Researcher: The target is the ribonuclease VapC from a Trueperaceae bacterium: MNAVVDTNVLIDYLQGRDEAARELERYRVVEVSAVSAAELWAGATTEKRENVVESLLATCVVVPVDDVVAREAGWLRRTRRVRLPDAIVWATARVRGYLLVTRDEGFPADAPEVRHPYRLEP

The starting design is a 79-residue minibinder: DEEVEEEIRRLVERYRKAMRNLLDMVREEEKEEGGKGGKDKDDDDDDFFGRDPSADELLRLMRFIRRQFLREVQSILDQ

Predicted structure:
């Protein structure tokens, strides 16, 4: 099976969290919104860290924000009151017909495609 | 089939580049463990890494990439 994986789970993976590694191994193909890819690049402030992000993304499918995704994201932002970056990531999963894998609890509880795979303890 | 062969060739090149990058980083990290005493400006970085990835974390990523590569090859061959 495939999934769209949100930034926070990808970051957990890059920080060495076992929970995230086990989650990514569930999927045949890991898809990543272009918004999430941009967030990873922005958060990698050295050449070494950029190379790690590049290597991870080279094995993922980076999904662009095309007209179909953008229209769906606008609808979700307007009707479900989510921030635009979240709306784009969520729309990407909906358009692709895949789960959205995220730790973010801010998505509506009645969204069956949203998967919360684990919690990190404080 | 030429189309299948070309798709696999592109996938192989992406895989080799990613693995080479990570292997080089593992080798560099191991040298730094032996070369103690330098200061490390990365400790002050304001990003989500907080620190450079360890050799173990890089090796984990290399294993993940190899697994994804094999799955993609199989997916292409199954089409």
């Amino acid at each position: 099976m495939n999934a769209v994986v949100d930034t926070n789970v990808l970051i957990d993976y890059l920080q060495g969290r076992d929970e995230a590694a086990r989650e990514l191994e569930r999927y045949r193909v890991v898809e990543v919104s272009a918004v999430s890819a941009a967030e990873l690049w922005a958060g990698a402030t050295t050449e070494k860290r950029e190379n790690v992000v590049e290597s991870l993304l080279a094995t993922c499918v980076v999904v662009p924000v095309d007209d179909v995704v953008a229209r769906e994201a606008g609808w979700l932002r307007r009707t479900r009151r989510v921030r635009l970056p979240d709306a784009i990531v969520w729309a990407t999963a909906r358009v692709r017909g895949y789960l959205l894998v995220t730790r973010d609890e801010g998505f509506p509880a009645d969204a069956p495609e949203v998967r919360h795979p684990y919690r990190l303890e404080p | 089939d030429e189309e299948v062969e070309e798709e696999i060739r592109r996938l192989v090149e992406r895989y080799r580049k990613a693995m080479r990058n990570l292997l080089d980083m593992v080798r560099e990290e191991e040298k730094e463990e032996g070369g103690k005493g330098g200061k490390d400006k990365d400790d002050d970085d304001d990003d989500f890494f907080g620190r450079d990835p360890s050799a173990d974390e890089l090796l984990r990523l290399m294993r993940f990439i190899r697994r994804q590569f094999l799955r993609e090859v199989q997916s292409i061959l199954d089409q």

Where do they meet?

Modeller: The binder's first helix lies along target residues Lys48 to Ala58. Its loop reaches target Leu14, Leu40 and Arg49, and its second helix crosses target Tyr13 and Leu56 toward Arg28. Nothing here comes from an assay; all structures and effects on binding are computed.

Researcher: The first trial puts glutamine in place of binder Met25, which touches target Lys48 and Val52. True or false: this variant is predicted to bind less tightly than the start.

Modeller: False; predicted binding is roughly equal, and the start remains the running best. Gln25 hydrogen-bonds to the backbone of target Lys48 but leaves Val52, plausibly an even trade.

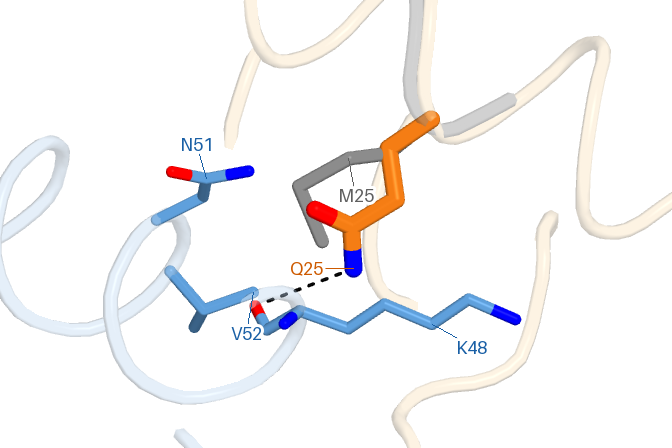
Glutamine (orange) in place of Met25 (gray), with target Lys48, Asn51 and Val52 in blue. The close-ups each come from a single predicted structure, whose polar contacts are dashed; a bond that most other predictions lack is treated as absent in the text.

Researcher: Binder Ile65 rests against target Ser55 and Thr59. Predict how glutamate in its place shifts affinity.

Modeller: Downward; predicted affinity drops, so isoleucine stays. The variant cannot be placed reliably, which leaves its contacts unknown. A charge may be costly in this sheltered spot.

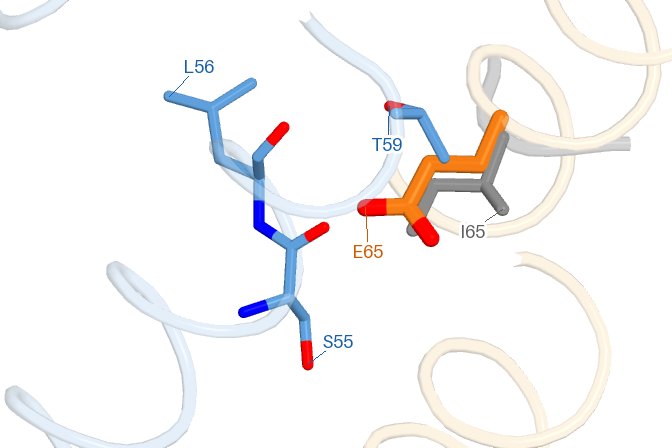
Glutamate in place of Ile65, with target Ser55, Leu56 and Thr59.

Researcher: Binder Gln68 hydrogen-bonds to the backbone of target Arg28. Sort asparagine in its place: stronger binder, weaker binder or no change.

Modeller: A much stronger binder in the prediction, and the new running best. Asn68 bonds to target Thr59 instead, and binder Phe64 also reaches that threonine. An amide one carbon shorter probably suits the spacing between the second helix and the target.

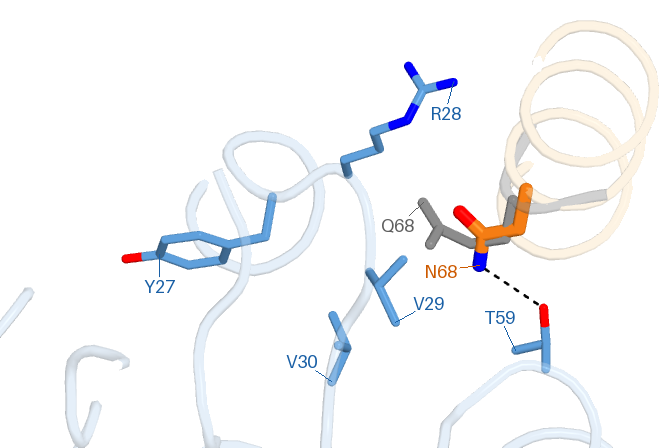
Asparagine in place of Gln68, with target Arg28, Val30 and Thr59.

Researcher: Binder Glu72, a turn further along, has no steady contact. Which way does binding move with arginine in its place?

Modeller: Upward, as modelled, so Arg72 is carried forward. It lies against target Val29 and Val61 and hydrogen-bonds to the backbone of Thr59 and Cys60. Its long stem and hydrogen-donating tip seem to extend the interface. Binder Leu11 and Tyr15 also come to touch target Thr59.

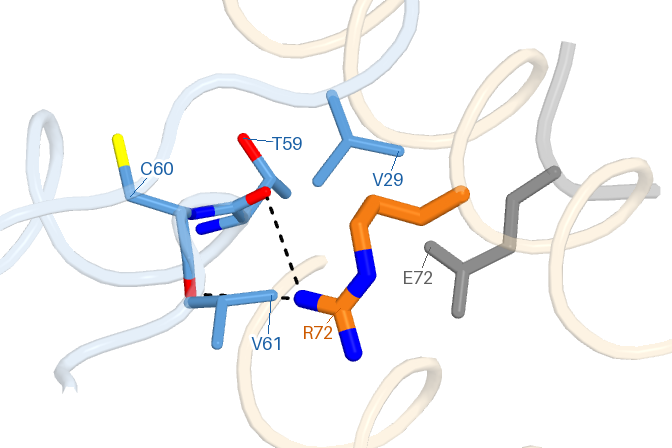
Arginine in place of Glu72, with target Val29, Thr59, Cys60 and Val61.

Researcher: Next come glutamate in place of Arg14 and tyrosine in place of Phe49. The arginine bonds to the backbone of target Ala58; the phenylalanine, in the loop, sits among target Leu14, Ala44, Arg49, Val52 and Val53. What is the expected effect?

Modeller: The pair is expected to diminish binding greatly and is dropped. Glu14 only grazes target Ala58, while Tyr49 bonds to the backbone of target Leu40 and leaves both valines. Either the lost arginine bond or the shifted ring could be responsible.

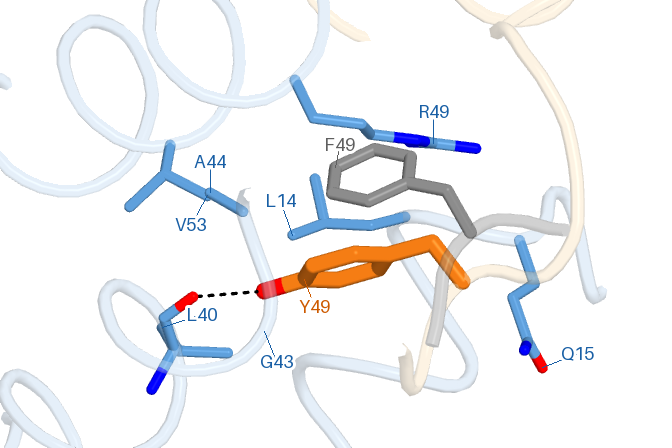
Tyrosine in place of Phe49, with target Leu14, Leu40, Ala44 and Arg49.

Researcher: Binder Asp42, in the loop, has no lasting target contact. True or false: glycine in its place weakens predicted binding.

Modeller: False; computed binding is about equal, and aspartate stays. Glycine finds no partner either, so this side chain probably matters little.

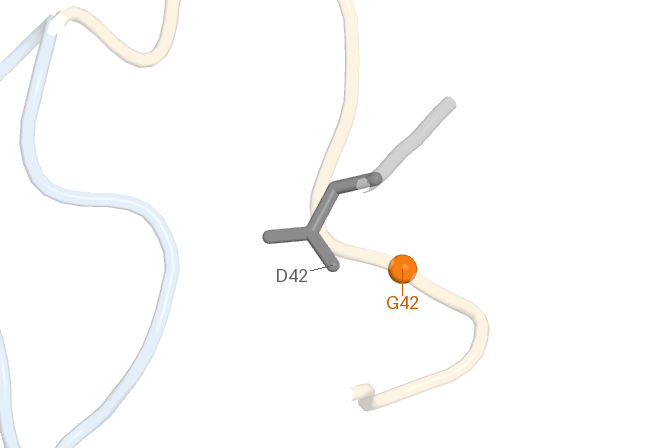
Glycine in place of Asp42, with the old binder laid onto the new pose and no target residue near enough to draw.

Researcher: Take leucine in place of Phe49, the ring beside target Val52 and Val53, with lysine in place of Arg67, which forms a salt bridge with target Glu25. Predict the shift in affinity.

Modeller: Downward in the prediction, and neither is kept. Leu49 retains only target Leu14 and Arg49, and Lys67 touches target Glu25 without the bridge. Leucine may underfill the hydrophobic pocket, though the two effects cannot be separated.

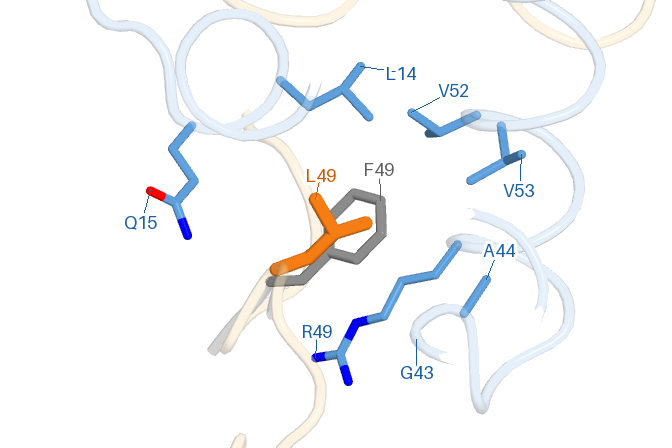
Leucine in place of Phe49, with target Leu14, Arg49, Val52 and Val53.

Researcher: Binder Asp47 hydrogen-bonds to target Thr45 and pairs with the charge of Arg49. With arginine in its place, is the binder stronger, weaker or unchanged?

Modeller: Weaker, by prediction, so aspartate stays. Arg47 holds no steady contact, and binder Phe48 loses its backbone bond to target Gly43. Removing the aspartate's bonds probably loosens the loop in this design.

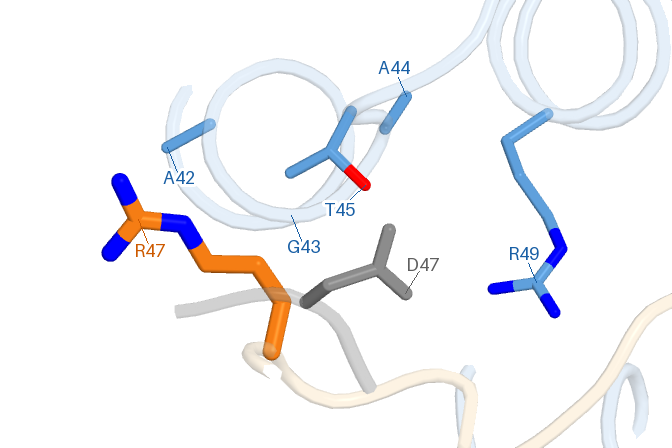
Arginine in place of Asp47, with target Gly43, Thr45 and Arg49.

Researcher: Which way does binding move with phenylalanine in place of that same Asp47?

Modeller: Predicted binding moves downward, and the running best stands. The ring merely brushes target Gln15, and binder Phe48 loses the same backbone bond. That suggests the cost lies in losing aspartate, since no positive charge is added here.

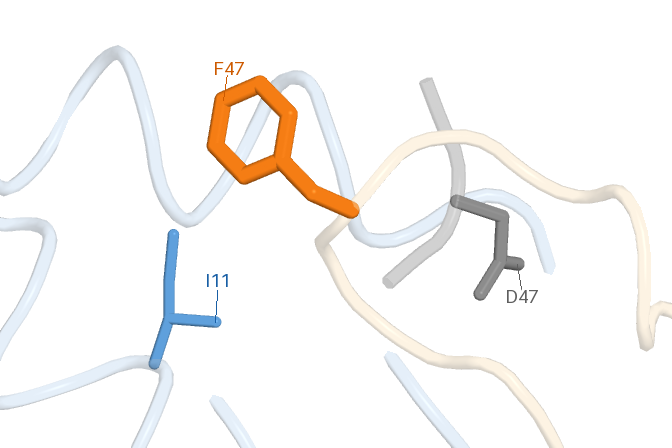
Phenylalanine in place of Asp47, with target Ile11 and the old binder laid onto the new pose.

Researcher: Binder Leu11, in the first helix, touches target Thr59. Briefly, what should isoleucine in its place do?

Modeller: It is expected to diminish binding sharply, so leucine stays. Ile11 loses the contact, and the binder's Arg14, Tyr15 and Lys17 lose links to target Ala58, Thr59 and Glu54, respectively. Branching nearer the backbone may unseat this stretch of helix.

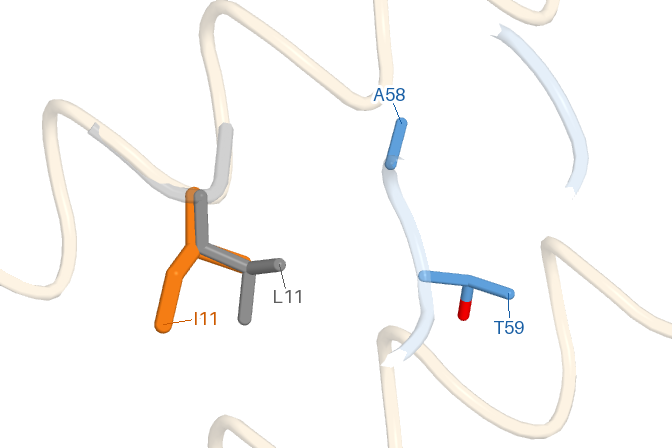
Isoleucine in place of Leu11, with target Ala58 and Thr59.

Researcher: Now valine in place of Asp40, a loop residue without steady contacts, and asparagine in place of Arg71, which touches target Arg28 and bonds to the backbone of Glu25 and Tyr27. True or false: predicted binding is weaker than the running best's.

Modeller: False; it is predicted to be tighter, and both are carried forward. Asn71 hydrogen-bonds with target Arg28, and binder Phe64 gains target Val30 and Cys60 while leaving Tyr13. Val40 has no steady partner, so Asn71 is the likelier cause, but no variant isolates it.

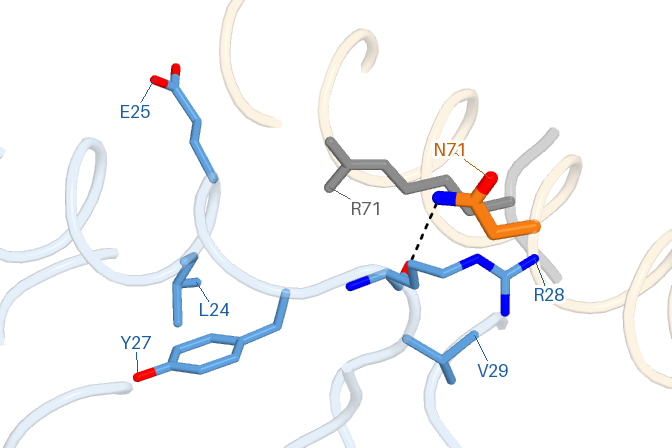
Asparagine in place of Arg71, with target Glu25, Tyr27 and Arg28.

Researcher: Predict the direction for threonine in place of Asn21, which skims target Asn51, Glu54 and Ser55, plus valine in place of Lys41, which has no regular partner.

Modeller: Neither direction; predicted affinity is about unchanged, and neither is kept. Thr21 meets target Asn51 as binder Met25 lets go of it, perhaps cancelling out. Val41 stays unengaged.

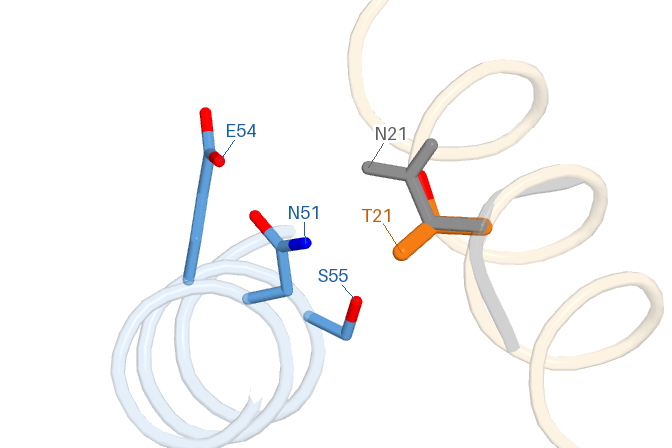
Threonine in place of Asn21, with target Asn51, Glu54 and Ser55.

Researcher: Binder Pro53 touches target Val52, and binder Leu61 lies against target Tyr13 and Leu56. Sort serine in place of Pro53 with threonine in place of Leu61: stronger, weaker or no change.

Modeller: Much weaker, as computed, and both are dropped. Ser53 loses its contact, and Thr61 keeps only target Leu56. A floppier loop or reduced hydrophobic coverage could each account for it.

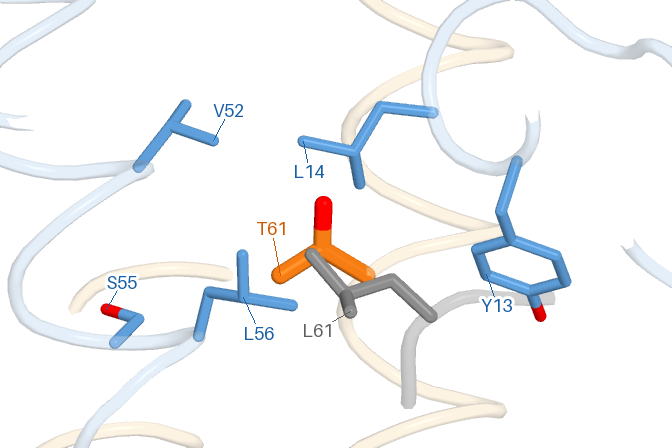
Threonine in place of Leu61, with target Tyr13 and Leu56.

Researcher: Arginine in place of Asp47 now comes with valine in place of Ile65. The aspartate holds target Gly43, Thr45 and Arg49; the isoleucine meets target Ser55 and Thr59. Which way does binding move?

Modeller: Nowhere; predicted binding stays about flat, and the running best stands. Arg47 only grazes target Gln15, and Val65 keeps just its backbone bond to target Thr59. The contacts don't explain why arginine's earlier cost disappears; both the accompanying mutation and the parent design differ.

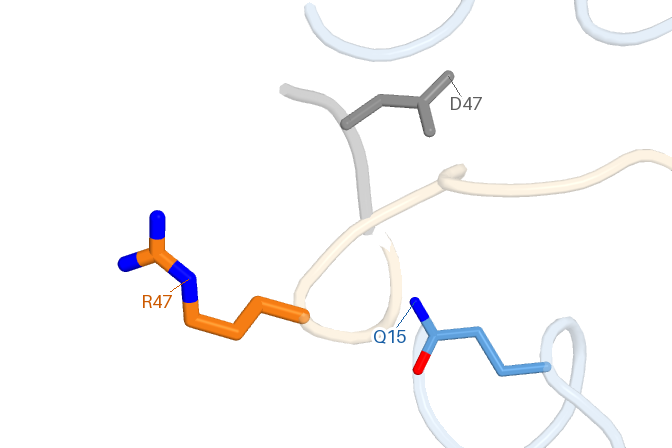
Arginine in place of Asp47, with target Gln15 and the old binder laid onto the new pose.

Researcher: What is expected from threonine in place of Asn21, at the fringe of target Asn51, together with valine in place of Ile65, beside target Ser55 and Thr59?

Modeller: Essentially no effect on binding is expected, and neither is adopted. Thr21 again takes over target Asn51, and Val65 keeps its backbone bond. Position 65 seems to tolerate a smaller nonpolar residue better than a charged one.

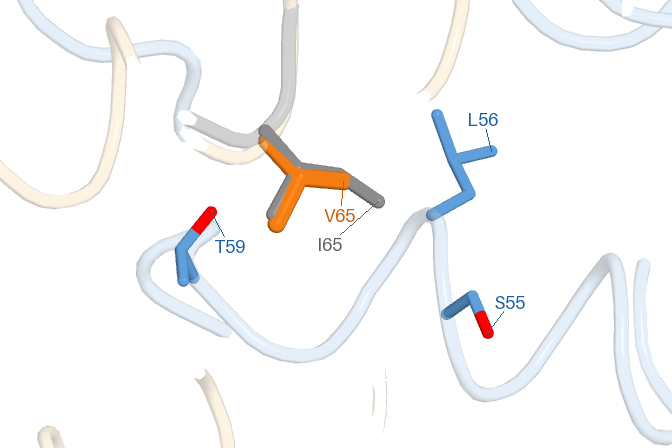
Valine in place of Ile65, with target Ser55, Leu56 and Thr59.

Researcher: Binder Phe69 leans on target Thr59. True or false: tyrosine in its place lowers predicted affinity.

Modeller: False; modelled binding is roughly equal, and phenylalanine stays. Tyrosine makes the same contact, its hydroxyl apparently adding little.

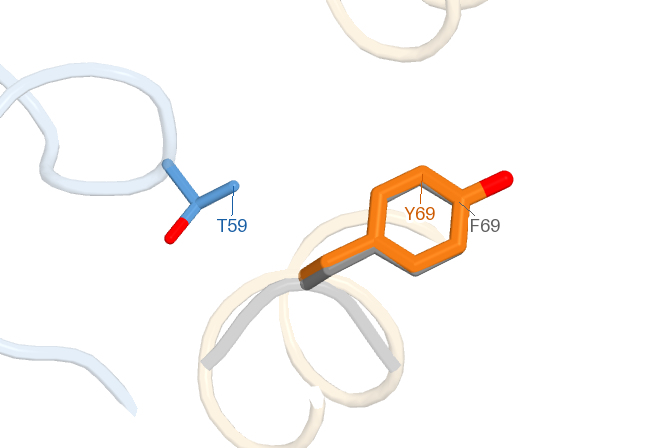
Tyrosine in place of Phe69, with target Thr59.

Researcher: Predict the shift for glutamine in place of Phe48, which nestles among target Ile11, Leu14, Leu40 and Gly43, with glutamate in place of Leu61, beside target Tyr13 and Leu56.

Modeller: Steeply downward in predicted affinity, so both are dropped. Gln48 touches only target Ile11 and Gln15. Glu61 gains hydrogen bonds but no longer rests against target Tyr13. Both put polar groups on hydrophobic surface, a likely cost that cannot be divided between them.

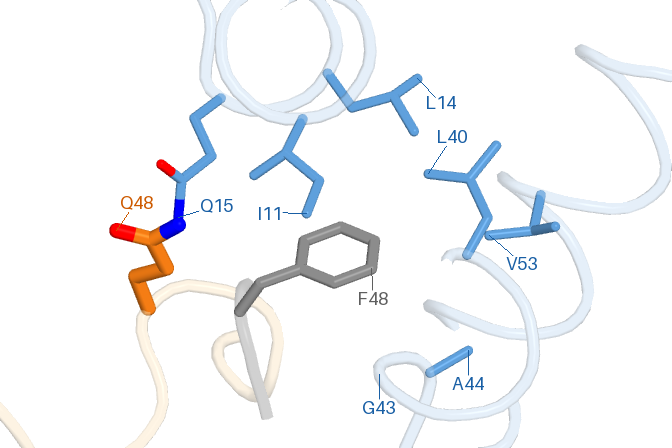
Glutamine in place of Phe48, with target Ile11, Leu14, Gln15 and Leu40.

Researcher: Sort phenylalanine in place of that same Leu61, with asparagine in place of Phe69, the ring on target Thr59: stronger, weaker or no change.

Modeller: Far weaker, by prediction, and neither is kept. Phe61 adds target Leu14, Val52 and Ser55, but Asn69 hardly reaches target Thr59, and binder Leu11 and Tyr15 lose it. The bulkier residue may wedge the binder away, or removing the ring at 69 may undo the cluster around that threonine.

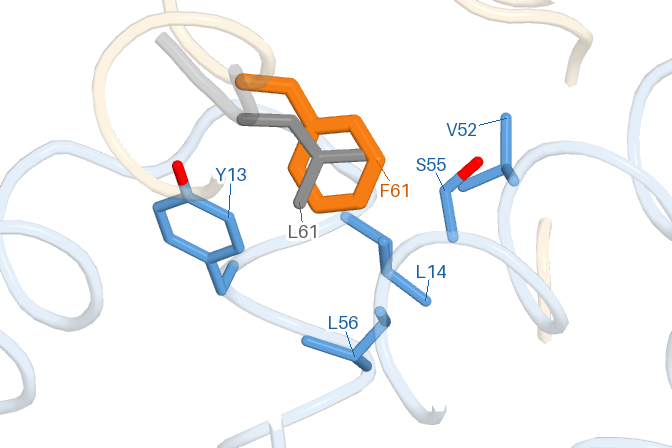
Phenylalanine in place of Leu61, with target Tyr13, Leu14, Val52, Ser55 and Leu56.

Researcher: Which design is best overall?

Modeller: The one carrying Val40, Asn68, Asn71 and Arg72. It is predicted to bind far better than the start, with a confidently modelled interface: DEEVEEEIRRLVERYRKAMRNLLDMVREEEKEEGGKGGKVKDDDDDDFFGRDPSADELLRLMRFIRRNFLNRVQSILDQ

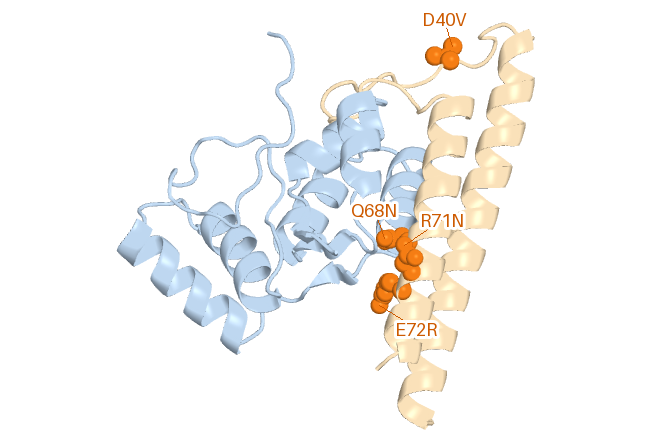
The final complex, with the target pale blue, the binder pale orange and side chains that differ from the start as orange spheres.

Researcher: What does this target want from a binder?

Modeller: The predictions favor a second helix that hydrogen-bonds to the target around Arg28 to Val30 and Thr59 to Cys60. That means a short amide at binder position 68 and arginine at 72. Asparagine at 71 is favored too, though seen only alongside Val40.

They also favor keeping a closely fitted hydrophobic set: binder Phe48 and Phe49 around target Leu14, binder Leu61 against target Tyr13 and Leu56, and binder Leu11 and an aromatic ring at 69 beside target Thr59. Among these, only the cost of replacing Leu11 is isolated; the other losses come from paired mutations. Aspartate is the safest choice at binder position 47, facing target Thr45 and Arg49, although one combination does without it.

The predictions argue against glutamate at binder position 65, isoleucine at 11 and, less certainly, polar or differently sized replacements at 48, 49 and 61 or charge reversal at 14. The mutations tried at 21, 25, 41 and 42 make little predicted difference.